# Replacements in a nanobody against an EFTu-like domain

The target is a translation elongation factor EFTu-like domain-containing protein from Ruania.

Target sequence: MFWRKRKAKDSATTTGPTEFTAGSLTVESVFTITGRGTVVAGTVDSGSLAEGQHVTVLRSGQVVVASRIAGVEMFQQRGTVAEAGVQAGLLLEGVHRTMVEPGDVVVG

Starting nanobody, numbered sequentially rather than by an antibody scheme: EVQLVESGGGLVQPGGSLRLSCVGSGRIDGLVLWGWYRQAPGQEPEFLARIDLDGSTDYADSVKGRFTISRDLAKSTVYLQMDYLKPEDTAVYYCNAFNLKTKRFAWGQGTQVTVSS

Computed backbone of the complex, before any changes:
């Protein structure tokens, strides 16, 4: 008879692939960086969003465009991953600024 | 809470076909974007396909033309039809769904697909 006092690392209640980071960001603003393209900015709602990640932009639950995150910008931080709660700008590959607007949700 | 359960995996010969199912139960009313991913041992997870409530789909280049995502909203079920399977398709396949109300994903437990002669 054991008991335990074992505190194994519990996963979250959600199961999924190992090292998977899928997250979402609700767009608060859209702008263009000269020479780099369209950036959508907002706060990461859940999970995380990383450079290289395939993402889909939703508007009211409908797909607007699919893209890849080509870069992640965070205020006074360096890195390729934006975690939940962080304000970030996401450079979206092949997306023109007129394709996206505030209120859209980037989901990856 | 939401649960997603995959089924339909198994062993198949190269060139064969399988259809995976992902059944959702619980509080599924916020789910707007359903998808399939896979992960082979020692590799990063790979996006395969997504489908929204209007039936709009998106596919990874690696599976376009061979895999087809579809859904039956009345049954809360999403399918992945996989044709012309190759040994490199061997992986655990996961479905997920994005809840627009909570801004969180739900994930299934995964189903093994093995393509081997």
């Amino acid at each position: 008879m054991f008991w335990r006092k074992r505190k194994a690392k519990d996963s979250a209640t959600t199961t999924g692939p190992t090292e998977f980071t899928a997250g979402s960001l609700t767009v608060e603003s859209v702008f263009t960086i000269t020479g780099r393209g369209t950036v959508v900015a907002g706060t990461v709602d859940s999970g995380s969003l990383a450079e290289g990640q395939h993402v889909t932009v939703l508007r009211s639950g409908q797909v607007v465009v699919a893209s890849r995150i080509a870069g992640v910008e965070m205020f006074q931080q360096r890195g390729t991953v934006a975690e939940a709660g962080v304000q970030a700008g996401l450079l979206l590959e092949g997306v023109h600024r007129t394709m996206v607007e505030p209120g859209d949700v980037v989901v990856g | 809470e939401v649960q997603l359960v995959e089924s339909g995996g198994g062993l198949v010969q190269p060139g064969g076909s399988l259809r995976l199912s992902c059944v959702g139960s619980g509080r599924i009313d916020g789910l707007v974007l359903w998808g399939w991913y896979r992960q082979a041992p020692g590799q990063e997870p790979e996006f395969l396909a997504r489908i929204d409530l209007d039936g709009s789909t998106d596919y990874a280049d690696s599976v376009k033309g061979r895999f087809t995502i579809s859904r039956d909203l009345a049954k809360s079920t999403v399918y992945l039809q996989m044709d012309y399977l190759k040994p490199e398709d061997t992986a655990v396949y996961y479905c997920n769904a994005f809840n627009l109300k909570t801004k969180r994903f739900a994930w299934g437990q995964g189903t093994q697909v093995t393509v081997s002669s």

Every structure and every change in binding described here is computed; none is measured.

## V32->D and D52->N

Q: The binder's V32, in CDR1, touches target G61, while its D52, in CDR2, lies against target V63 and hydrogen-bonds to that backbone. What do V32->D and D52->N do together?

A: Predicted affinity holds about level, so the starting design remains the parent, the best design so far. D32 lets go of the target, and N52 touches V63 without the hydrogen bond. Binder R50 gains a bond to the backbone of target H54, which may compensate.

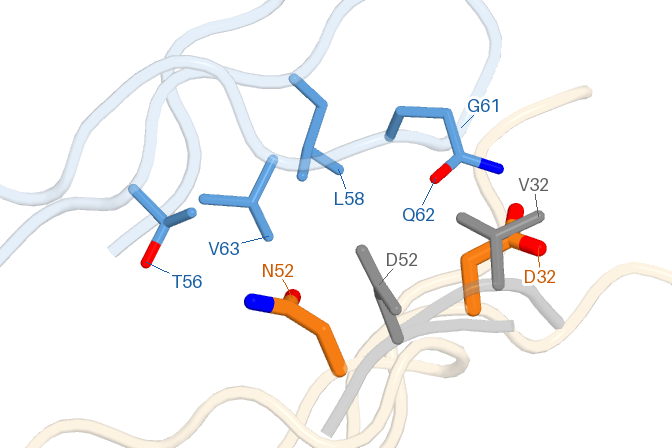
V32->D and D52->N near target G61, Q62 and V63, with old side chains gray, new ones orange and target residues blue. Throughout, dashed lines are the polar contacts of just the one model drawn; the text goes by what most predictions agree on, which may be fewer bonds.

## R50->N and L53->N

Q: In CDR2, R50 hydrogen-bonds to target T56, and L53 grazes target G61 and Q62. How does a variant with R50->N and L53->N fare?

A: Computed binding goes down sharply, and the binder cannot be placed reliably. Asparagine may lack arginine's reach, but either replacement could be responsible.

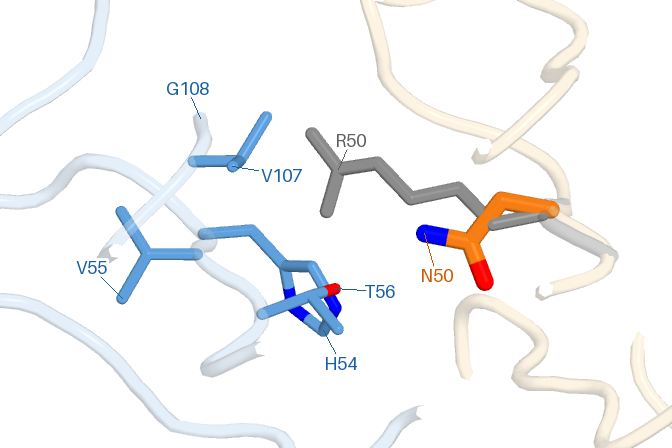
R50->N near target H54, V55 and T56, with the variant laid onto the parent's pose.

## S56->T

Q: The binder's S56, in CDR2, has no lasting contact with the target. Does S56->T matter?

A: Predicted affinity rises, and this variant becomes the parent. The threonine meets target V63, probably because its added methyl group suits that nonpolar side chain. Nearby, binder D58 sits against target H54 and gains a hydrogen bond to target T56.

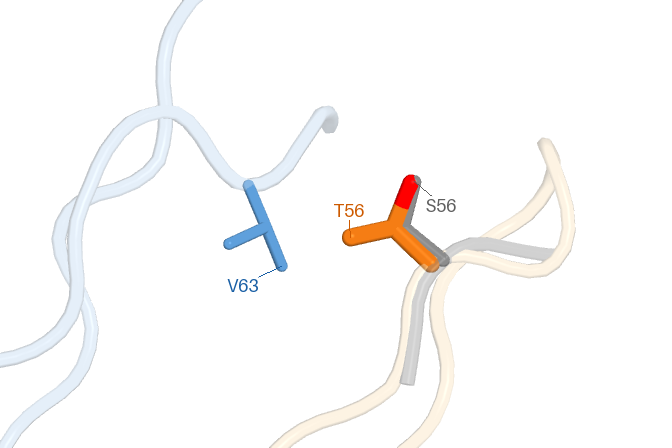
S56->T beside target V63.

## W34->F

Q: W34, in CDR1, makes no steady contact with the target. What follows from W34->F?

A: The replacement is expected to hurt. F34 does not engage the target either, but binder R50 no longer rests against target T56, nor binder D54 against target Q62. The larger ring may support the binding loops from behind.

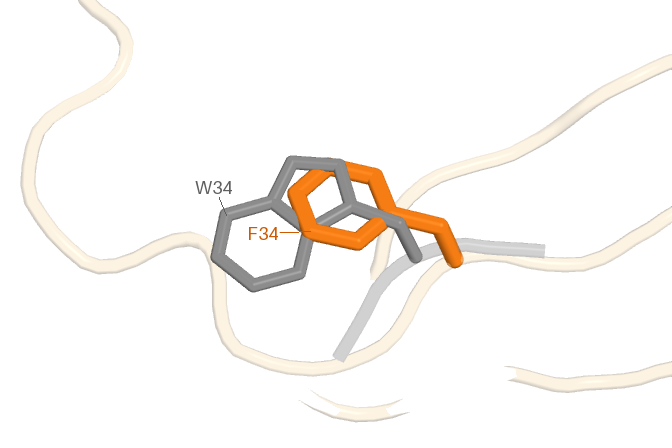
W34->F, with no target residue close enough to draw.

## K103->R

Q: The backbone of K103, in CDR3, hydrogen-bonds to target S24 and S46, and the residue lies along target D45 and V105. What happens with K103->R, which keeps the charge?

A: The variant is far inferior by the score and has no dependable docking position. Charge alone seems insufficient: arginine's broad tip may fit poorly where lysine fits, disturbing the backbone bonds.

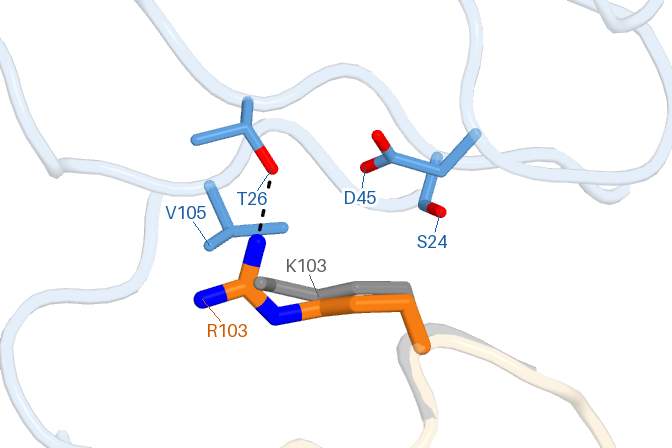
K103->R among target S24, T26, D45 and V105.

## F105->W

Q: F105, in CDR3, covers target A22 and G23. What does the larger ring of F105->W bring?

A: Predicted affinity falls. W105 adds contacts with target V107 and G108 and a hydrogen bond to the G23 backbone, but the pose shifts. In the binder's framework, Y37 loses its bond to target G108 and F47 leaves target H54. The bulk seems to buy local contacts at the expense of the wider fit.

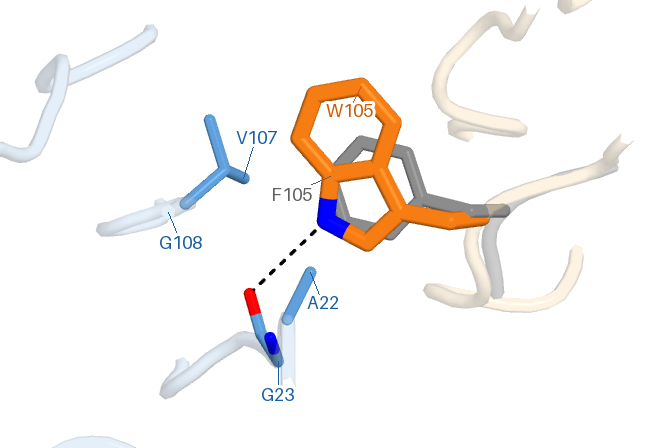
F105->W by target A22, G23, V107 and G108.

## D58->H

Q: The binder's D58, in CDR2, hydrogen-bonds to target H54 and T56. Where does D58->H lead?

A: Computed binding goes down. The histidine touches target A66 and makes neither bond, and binder D52 loses its bond to the target V63 backbone. A compact carboxylate probably suits these polar partners better than a ring.

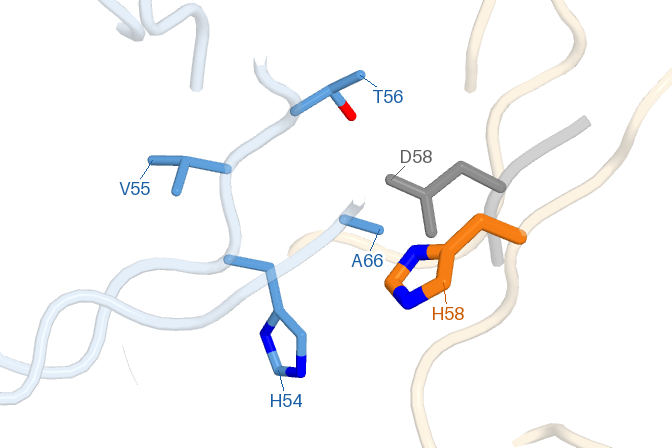
D58->H near target H54, T56 and A66.

## I28->T and W34->F

Q: Neither I28 nor W34, both in CDR1, steadily touches the target. What if I28->T accompanies W34->F?

A: Predicted affinity falls, as with W34->F alone. Both new residues stay clear of the target, and binder R50 again loses its close fit against target T56. W34->F could account for the decline, with no evident rescue by I28->T.

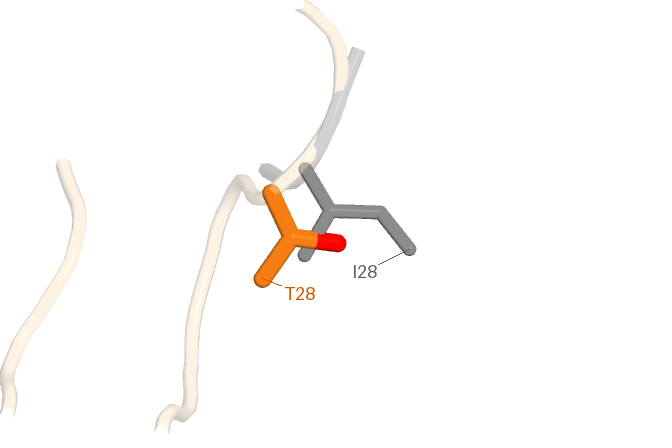
I28->T, with no target residue within drawing range.

## D52->I

Q: The binder's D52 touches target V63 and bonds to its backbone. How does the nonpolar replacement D52->I compare?

A: It is expected to hurt badly, and no reliable complex emerges. The earlier variant with N52 lost that bond at no net cost, so the bond alone is an unlikely explanation. A branched, nonpolar side chain may sit poorly against the target's polar backbone.

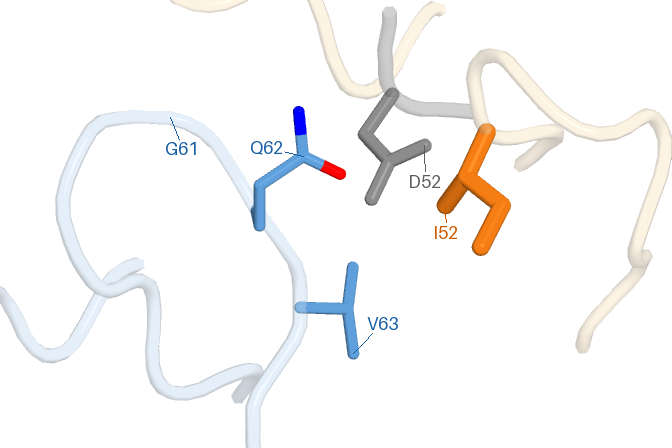
D52->I near target G61, Q62 and V63.

## L33->F and K103->R

Q: L33, in CDR1, contacts target L58, while binder K103 meets target S24, D45, S46 and V105. What comes of L33->F with K103->R?

A: Computed binding goes down steeply, leaving the pose uncertain. K103->R does this by itself, so we learn little about phenylalanine at 33.

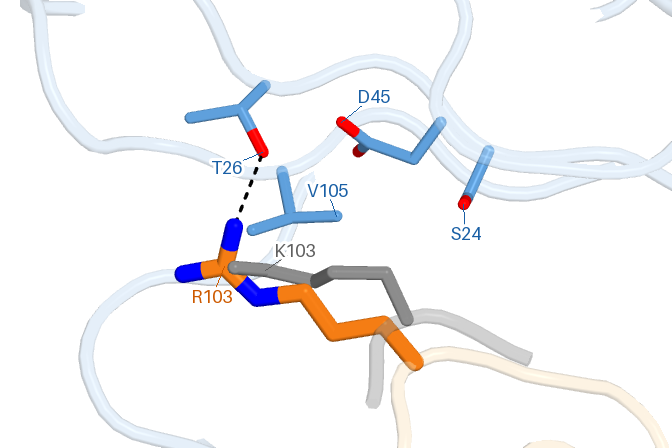
K103->R with target S24, T26, D45 and V105.

## L100->I

Q: L100, in CDR3, rests on target S60. Does moving its branch point with L100->I make a difference?

A: Predicted affinity is essentially unchanged, and the parent stays. I100 touches target V105 instead, and binder F105 picks up target V107. One modest contact apparently substitutes for another.

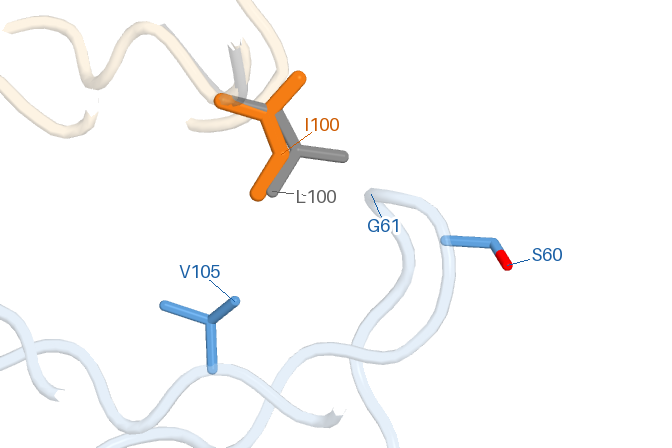
L100->I near target S60, G61 and V105.

## L33->W and D52->E

Q: Binder L33 meets target L58, and binder D52 meets target V63 and its backbone. What is the effect of enlarging both, with L33->W and D52->E?

A: The variant is much inferior by the score, with no trustworthy pose. Crowding along this target strand is plausible, though the two replacements cannot be separated.

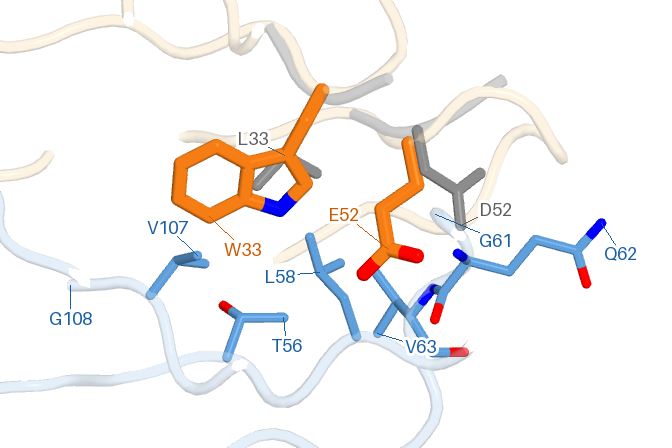
L33->W and D52->E near target T56, L58 and V63, with the variant laid onto the parent's pose.

## T56->I

Q: The binder's T56 touches target V63. What happens when T56->I exchanges its hydroxyl for more hydrocarbon?

A: Computed binding stays about the same, and threonine is kept. I56 also touches V63. Both residues branch at the beta carbon, unlike serine, which suggests that shape matters more here than the hydroxyl.

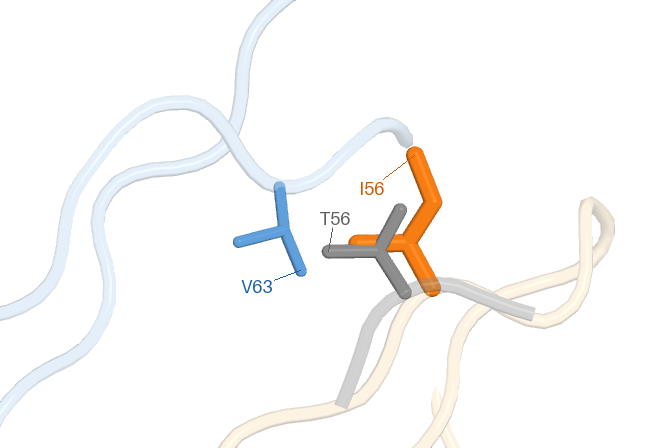
Binder T56->I beside target V63.

## L100->P

Q: Back at binder L100, against target S60, what does L100->P do?

A: Predicted affinity falls. Proline contacts target G61, while binder V32 loses G61 and binder D52 loses its bond to target V63. Since isoleucine is tolerated, proline's constrained backbone may be the difficulty, altering CDR3 and unsettling its neighbours.

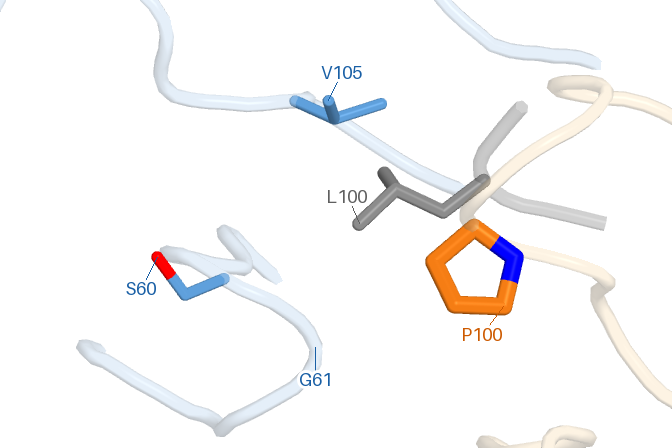
L100->P near target S60, G61 and V105.

## D52->M

Q: Methionine is nonpolar but unbranched. How does D52->M fare at the binder's contact with target V63 and its backbone?

A: It is expected to hurt, though less than isoleucine. M52 touches V63 without a hydrogen bond, and binder D54 loses its bond to target Q62. Flexibility may let methionine fit, but a short polar residue still seems preferable.

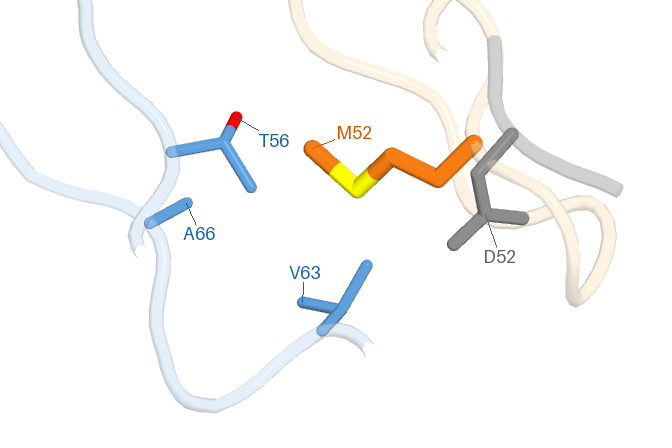
D52->M near target T56, V63 and A66, with the parent laid onto the new pose.

## F98->R

Q: F98, in CDR3, nestles among target S24, L58, V105 and V107. What follows from F98->R?

A: Computed binding goes down greatly, and no convincing arrangement is found. This patch is mostly nonpolar, so arginine would probably bury a charge without a partner while giving up the ring's fit.

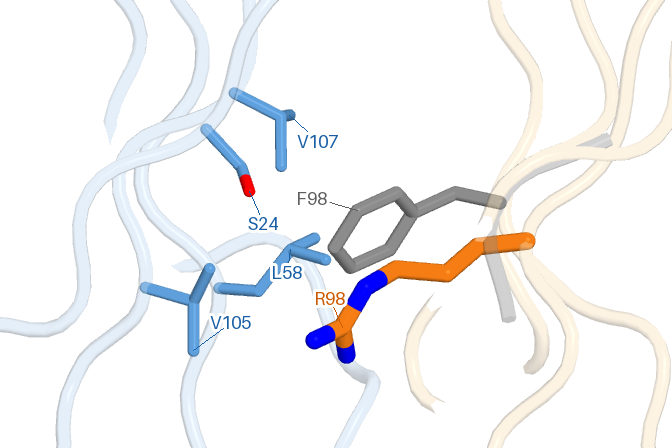
F98->R among target S24, L58, V105 and V107, with the variant laid onto the parent's pose.

## I28->T and D54->S

Q: Binder I28 has no steady target contact, whereas binder D54, in CDR2, touches and hydrogen-bonds to target Q62. What do I28->T and D54->S yield?

A: Predicted affinity rises markedly, and both replacements enter the parent. T28 stays off the target, S54 only brushes Q62, and binder F105 gains target V107. These contacts do not explain so large a gain. Removing a charge near D52 might help, but neither replacement is tested alone, so the credit belongs to the pair.

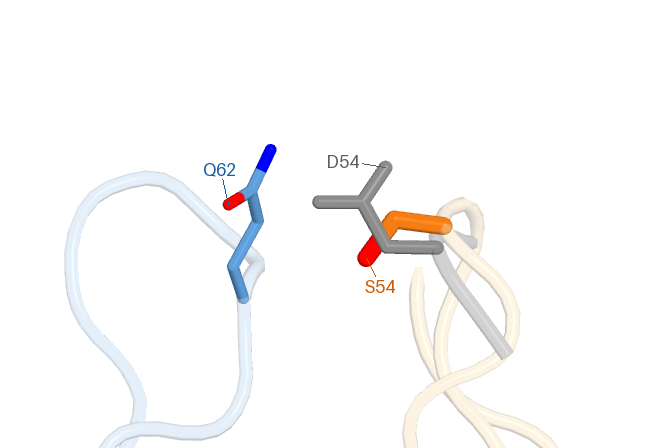
D54->S beside target Q62.

## D58->S

Q: Binder D58 still bonds to target H54 and T56. What about the smaller polar residue in D58->S?

A: The variant is inferior by the score. Serine only skims target T56 and A66, and a new bond from binder R50 to the target H54 backbone does not make up the loss. As with histidine, the carboxylate's bonds are probably what is missing.

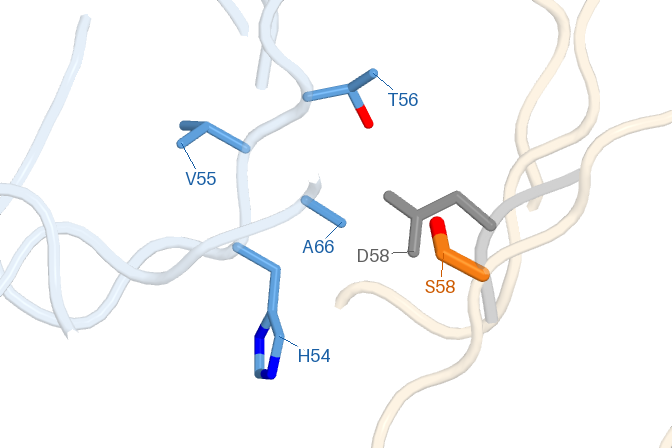
D58->S near target H54, T56 and A66.

## S54->G and K103->S

Q: Binder S54 lightly touches target Q62. Binder K103 lies along target D45 and V105, its backbone bonded to target S24 and S46. How do S54->G and K103->S fare together?

A: Predicted affinity falls a long way, and the binder's placement becomes unreliable. Serine lacks lysine's reach and charge, while glycine may loosen CDR2; either could contribute.

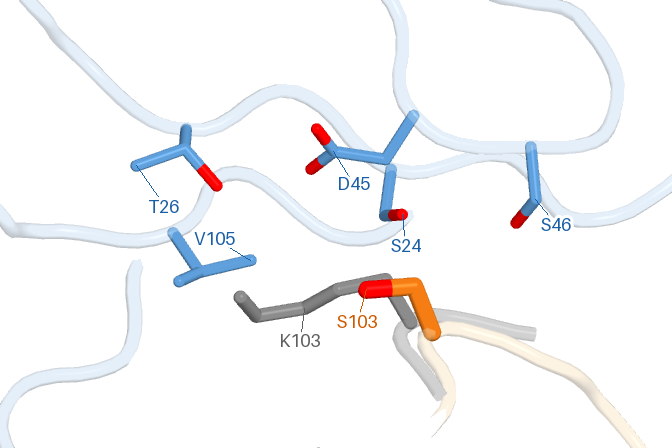
K103->S among target S24, D45, S46 and V105.

## What this target wants from a binder

The best design carries I28->T, D54->S and S56->T. Its predicted affinity is far above that of the start, and its interface is modelled with confidence.

Final sequence: EVQLVESGGGLVQPGGSLRLSCVGSGRTDGLVLWGWYRQAPGQEPEFLARIDLSGTTDYADSVKGRFTISRDLAKSTVYLQMDYLKPEDTAVYYCNAFNLKTKRFAWGQGTQVTVSS

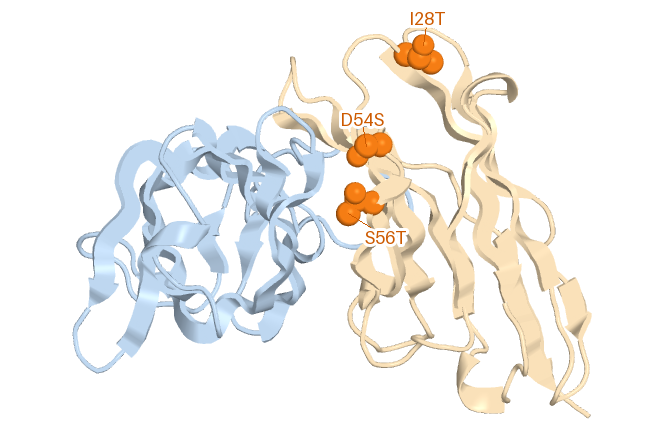
The final complex, with the target pale blue, the binder pale orange and the side chains that differ from the start as orange spheres.

In CDR3, the predictions favor phenylalanine at 98 on the nonpolar patch of target L58, V105 and V107, lysine at 103 beside target D45, and phenylalanine at 105 over target A22 and G23. Position 100 accepts leucine or isoleucine.

In CDR2, they favor a short polar residue at 52 and a beta-branched one at 56, both against target V63, and aspartate at 58 for target H54 and T56. Serine at 54 is favored together with threonine at 28 in CDR1. Binder R50 and L33 are worth keeping, although they are only replaced in pairs, and W34 appears to give indirect support. Framework residues Y37, P45, F47, Y94 and W107 also contact the target but go untested.

The predictions argue against arginine at 98 or 103, tryptophan at 105, proline at 100, phenylalanine at 34, nonpolar residues at 52, and giving up the carboxylate at 58.